The starting design is a 63-residue helical minibinder, modelled against a phytanoyl-CoA dioxygenase from Pseudomonadota.

Target: MNTRHQRILSPEQIRDYRDTGYLNLRQVLDPKLLARLIATTERLYDEGRSLQQKSKHYDLEPAHTALAPRIRRISSPTELDSVYVEAAFDSILGDIAADLLGGAVKFYHSKINFKLPHGGAEIGWHQDWPVFPHTNTNLVALSVPLNPSRAINGCLQTIPGSHKLGPRSHWENGIYKLNCNHTMTREDFENVVDNELDVGDVVAHHGLAVHGSSQNRSDTLRTTYIIQYAAADSFAYTAPVVDSIHRNQMVRGEPATHARVETGIIELPPDFSAGYSGIYALQTAGKN

Starting binder: MEEEIKELAKRFGNERFSEAVEDFLKEHPEIVEELSEMDMRELALFAFDNLEDPGGKLRKYIR

The binder's fourth helix lays Met40 against target loops around Trp125, and Ala44, Leu45 and Phe48 against target Phe189. Binder Arg11, Arg41 and Asp49 form salt bridges with target Glu122, Asp194 and Arg186, respectively. This design is our first baseline, the best so far. All structures and binding outcomes here come from computation, not measurement.

## Mutant 1

If you tried Gly13 to Ile, Glu15 to Gln, Glu37 to Lys and Glu52 to Ala in the binder, what would you anticipate? A large predicted decline. Of these, only Glu15 in helix 2 starts out well engaged, hydrogen-bonding to target Glu172 and Asn173. The mutant cannot be placed reliably, and no single edit can be blamed.

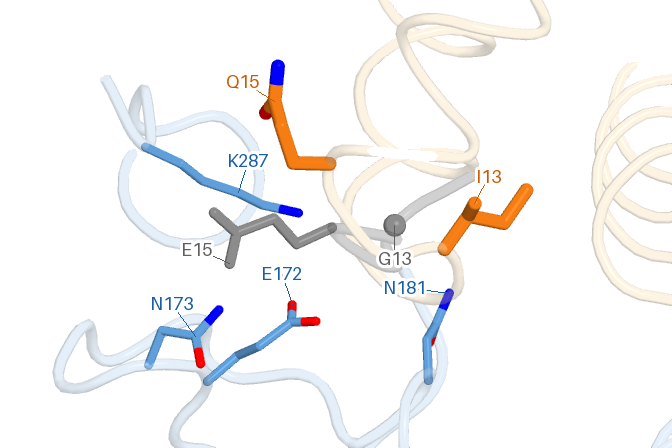
Glu15 to Gln and Gly13 to Ile (old gray, new orange), overlaid on the baseline pose beside target Glu172, Asn173, Asn181 and Lys287 (blue). The close-ups each come from a single predicted structure, whose polar contacts are dashed; a bond that most other predictions lack is treated as absent in the text.

## Mutant 2

Say we engineer Met38 to Asp and Asp39 to Tyr. Gain, loss, or no real change? A large predicted loss. The original loop residues only graze the target, so their contacts do not explain it.

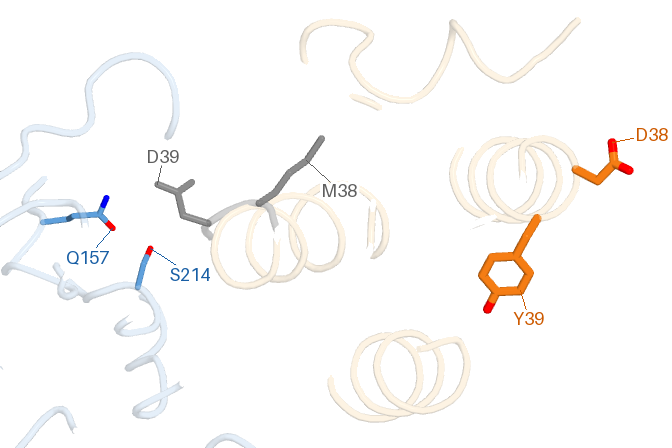
Met38 to Asp and Asp39 to Tyr, overlaid on the baseline pose near target Gln157 and Ser214.

## Mutant 3

What is the expected outcome of Met40 to Gln? Probably unchanged binding. Glutamine still rests on target Glu122 and Trp125, but trades other packing for hydrogen bonds to the target backbone at Ile123 and Ser213. Binder Arg41 loses its bond to target Val192. These changes seem to cancel, and the baseline stays.

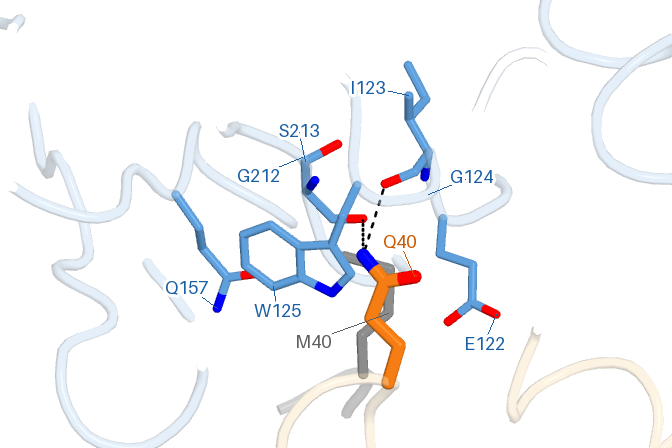
Met40 to Gln among target Glu122, Ile123, Trp125 and Ser213.

## Mutant 4

A mutant with Asn14 to Glu and Glu15 to Gln binds about as well as the baseline: true or false? False; it is predicted to bind worse. Loop residue Asn14 originally leans on target His182, and Glu15 bonds to target Asn173. Either contact may suffer, but the new placement is uncertain.

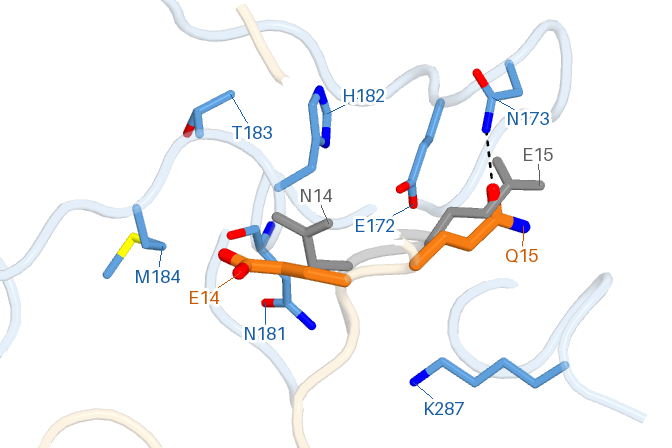
Asn14 to Glu and Glu15 to Gln near target Glu172, Asn173 and His182.

## Mutant 5

If you tried Phe48 to Val, what would you anticipate? A steep decline in predicted binding. The ring covers target Thr185, Arg186 and Phe189, and without it no dependable arrangement emerges. Valine is probably too short to span this patch, and it also suits helices less well.

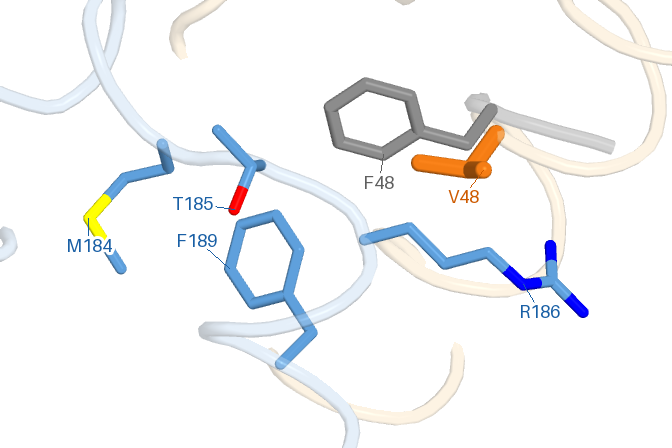
Phe48 to Val beside target Met184, Thr185, Arg186 and Phe189.

## Mutant 6

Say we combine Asn14 to Ala, Glu15 to Ala, Phe48 to Val and Asp49 to Tyr. Gain, loss, or neither? A heavy predicted loss, with docking unresolved. The valine could suffice to explain it, though the charge that pairs with target Arg186 also disappears.

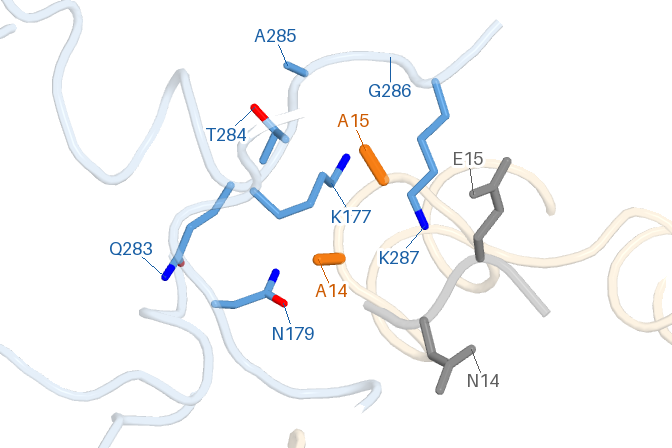
Asn14 to Ala and Glu15 to Ala, overlaid on the baseline pose, with target Lys177, Asn179 and Lys287.

## Mutant 7

What should we expect from Arg11 to Lys with Glu37 to Tyr? Probably diminished binding. Arg11 in helix 1 packs and pairs with target Glu122, while Glu37 only brushes target Arg217. Lysine keeps the charge but lacks arginine's broad, flat tip. That may matter, though two edits and an unsure placement leave the cause open.

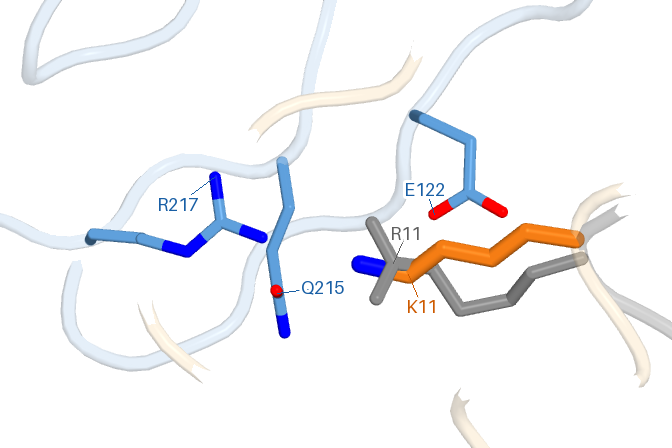
Arg11 to Lys near target Glu122, Gln215 and Arg217.

## Mutant 8

Ser36 to Asp leaves binding about the same: true or false? False; computed binding is worse. In helix 3, the Ser36 backbone bonds to target Arg217. Aspartate might disturb that local geometry, but the model is too uncertain to show how.

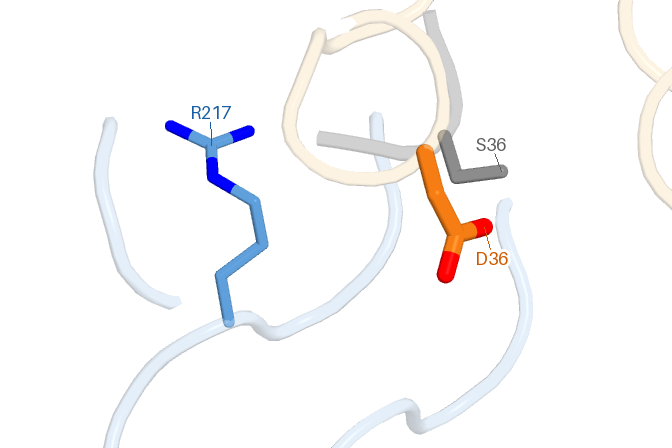
Ser36 to Asp beside target Arg217.

## Mutant 9

If you tried Ile31 to Leu, Glu37 to Asp, Met40 to Gln and Ala44 to Gly, what would you anticipate? A predicted improvement, and all four enter the baseline.

Gln40 again bonds to the target backbone at Ile123 and Ser213, while Gly44 gives up most contact with target Phe189. Leu31 and Asp37 make little or no contact. Elsewhere, binder Asp39 gains a hydrogen bond to target Gln157, and binder Leu45 reaches target Glu190. Perhaps the helix settles differently. Since Gln40 alone is neutral, the gain appears to need at least one of the other edits.

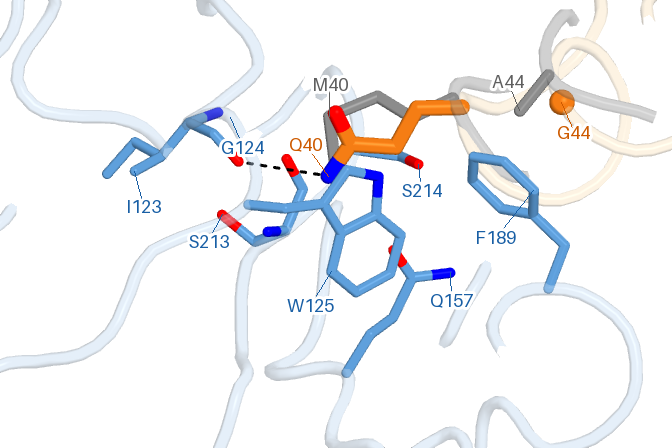
Met40 to Gln and Ala44 to Gly with target Ile123, Trp125, Phe189 and Ser213.

## Mutant 10

Say we introduce Asp37 to Ile and Arg41 to Lys. Gain, loss, or neither? No real change is predicted, so neither is kept. Lysine stays against target Val192 and exchanges a hydrogen bond to target Phe189's backbone for a salt bridge with target Asp194. The Ile37 backbone bonds to target Arg217. It looks like an even trade.

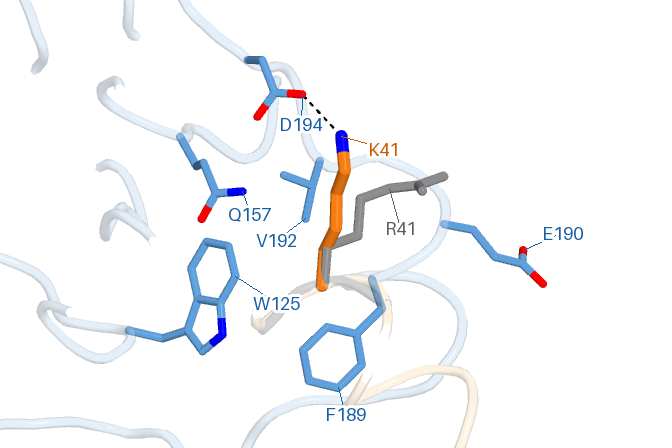
Arg41 to Lys near target Phe189, Val192 and Asp194.

## Mutant 11

What is the expected outcome of Arg11 to Met, Asp37 to Glu, Gln40 to Arg and Leu45 to Gln? Probably much weaker binding, with no trustworthy placement. Plausible causes include losing the salt bridge to target Glu122, crowding the site by target Trp125, and putting a polar group against target Phe189.

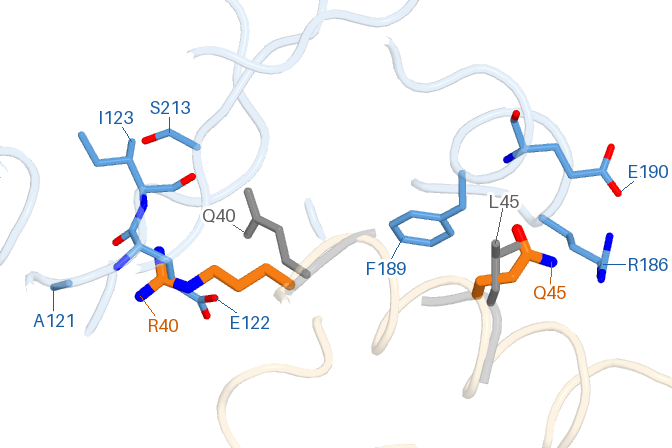
Gln40 to Arg and Leu45 to Gln, overlaid on the baseline pose near target Ile123, Arg186 and Phe189.

## Mutant 12

On the current baseline, Ser36 to Asp leaves binding about the same: true or false? True, by prediction, and serine stays. Here Ser36 has no bond to target Arg217 to lose, and either residue merely skims target Gln215. That may be why the earlier penalty vanishes.

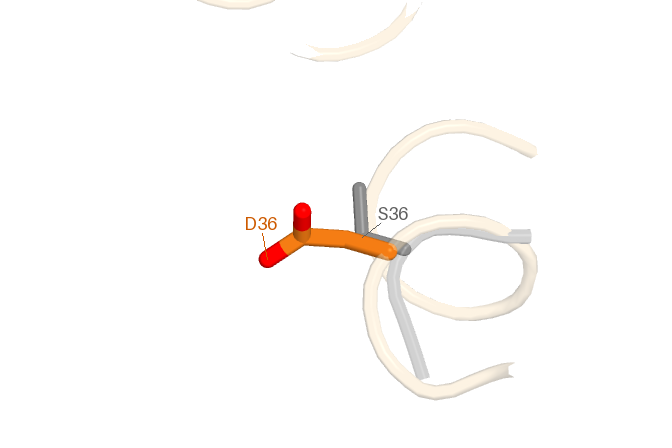
Ser36 to Asp, with no target residue close enough to draw.

## Mutant 13

If you tried Gly13 to Ser, Glu15 to Asn, Ser36 to Thr and Phe48 to Glu, what would you anticipate? A predicted decline. Thr36 gains a backbone bond to target Arg217, but Ser13 makes no lasting contact and Asn15 drops the bonds to target Glu172 and Asn173. Glu48 reaches target Arg186 and Phe189 but loses target Met184 and Thr185, and binder Leu45 loses packing too. A carboxylate likely replaces the ring poorly, though its effect is not isolated.

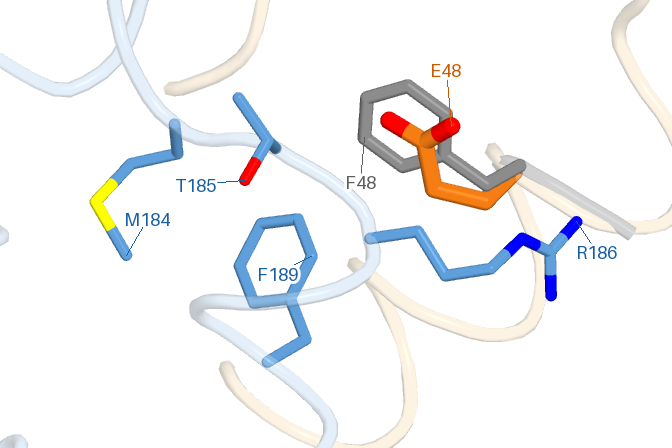
Phe48 to Glu beside target Met184, Thr185, Arg186 and Phe189.

## Mutant 14

Say we engineer Glu52 to Met. Gain, loss, or neither? No real computed change, so the baseline holds. Neither side chain steadily engages the target from this spot in helix 4. Binder Asp53 gains a salt bridge to target Arg186, perhaps offsetting packing lost by binder Leu45.

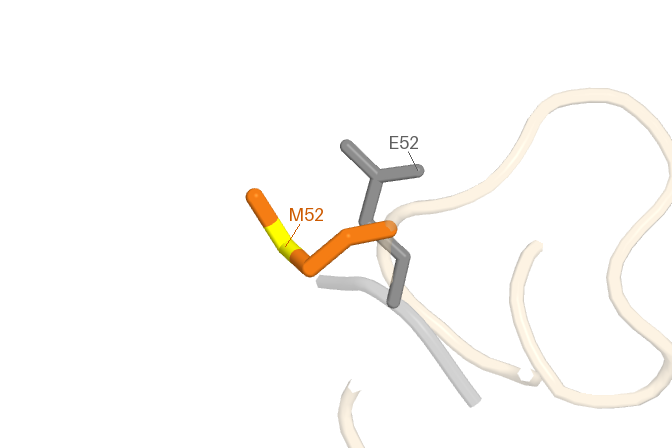
Glu52 to Met, with no target residue in drawing range.

## Mutant 15

What should we expect from Gly55 to Asn? Probably improved binding, and Asn55 joins the baseline. This loop position has no stable target contact before or after, and binder Asp39 loses its bond to target Gln157, so the contacts leave the gain unexplained.

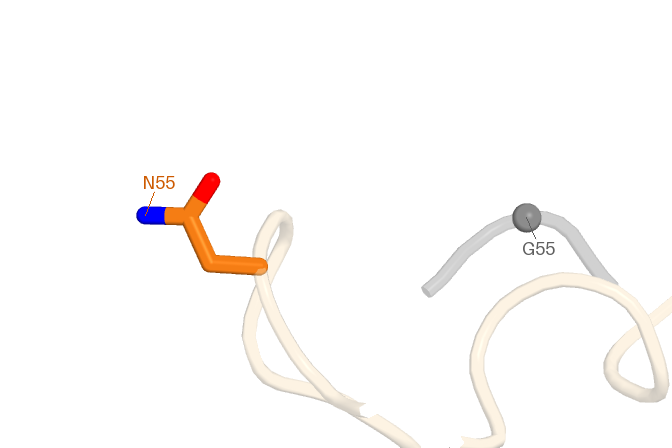
Gly55 to Asn, with the old binder overlaid on the new pose and no target residue near enough to show.

## Mutant 16

A mutant with Glu7 to Lys and Gly13 to Ile matches the baseline: true or false? False; it is predicted to bind better, and both edits are kept. Ile13 retains glycine's backbone bond to target His182 and adds packing against target Asn181, Met184 and Phe189, while binder Phe48 leaves target Met184.

Lys7 in helix 1 makes no steady contact, so the added hydrophobic packing is the likelier cause, though unproven. The same isoleucine appears in mutant 1: a losing combination need not condemn each member.

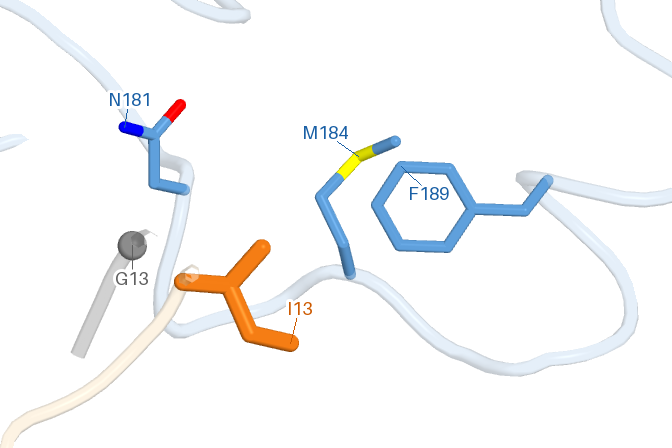
Gly13 to Ile against target Asn181, Met184 and Phe189.

## Mutant 17

If you tried Lys10 to Gln, Gln40 to Asn, Leu45 to Phe and Asp49 to Asn, what would you anticipate? A large predicted decline, with the binder's position in doubt. Lys10 originally holds target Gly286 and Lys287. The shorter Asn40 may miss the target backbone, Phe45 may crowd target Phe189, and Asn49 cannot form a salt bridge with target Arg186. Any could contribute.

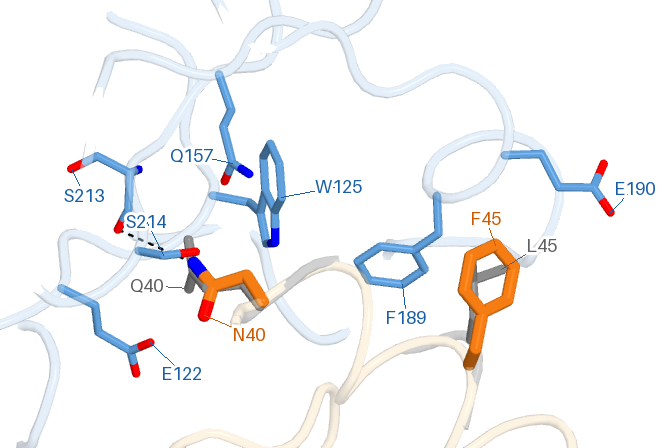
Gln40 to Asn and Leu45 to Phe near target Trp125, Phe189 and Ser213.

## What the target wants

The best design is mutant 16, predicted to bind far better than the start, with a confidently modelled interface. It carries Glu7 to Lys, Gly13 to Ile, Ile31 to Leu, Glu37 to Asp, Met40 to Gln, Ala44 to Gly and Gly55 to Asn.

Final binder: MEEEIKKLAKRFINERFSEAVEDFLKEHPELVEELSDMDQRELGLFAFDNLEDPNGKLRKYIR

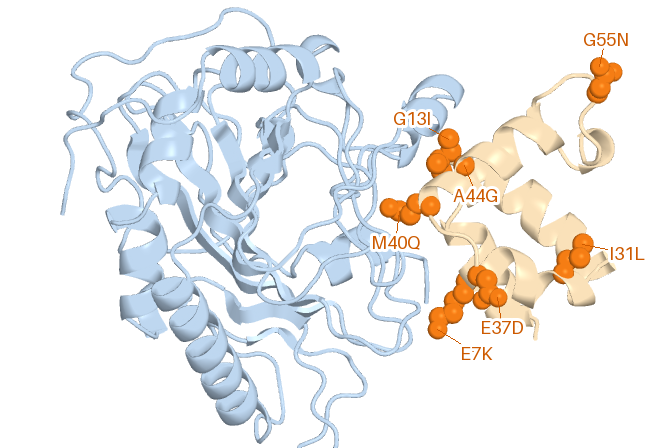
The final complex, target pale blue and binder pale orange, with side chains changed from the start as orange spheres.

The predictions favor hydrophobic cover around target Phe189, supplied by binder Ile13, Leu45 and the aromatic Phe48. At binder position 40 they favor a long, uncharged side chain beside target Trp125: methionine to pack, or glutamine to bond with the nearby backbone. Complementary charges surround these sites, with binder Arg11 facing target Glu122, arginine or lysine at 41 facing target Asp194, and binder Asp49 facing target Arg186.

The clearest thing to avoid is shrinking binder Phe48 to valine. Combined edits also suggest caution about removing those salt bridges, making binder position 45 polar, or altering binder positions 14, 15, 38 and 39. As binder position 36 shows, an edit's predicted cost can depend on the design that carries it.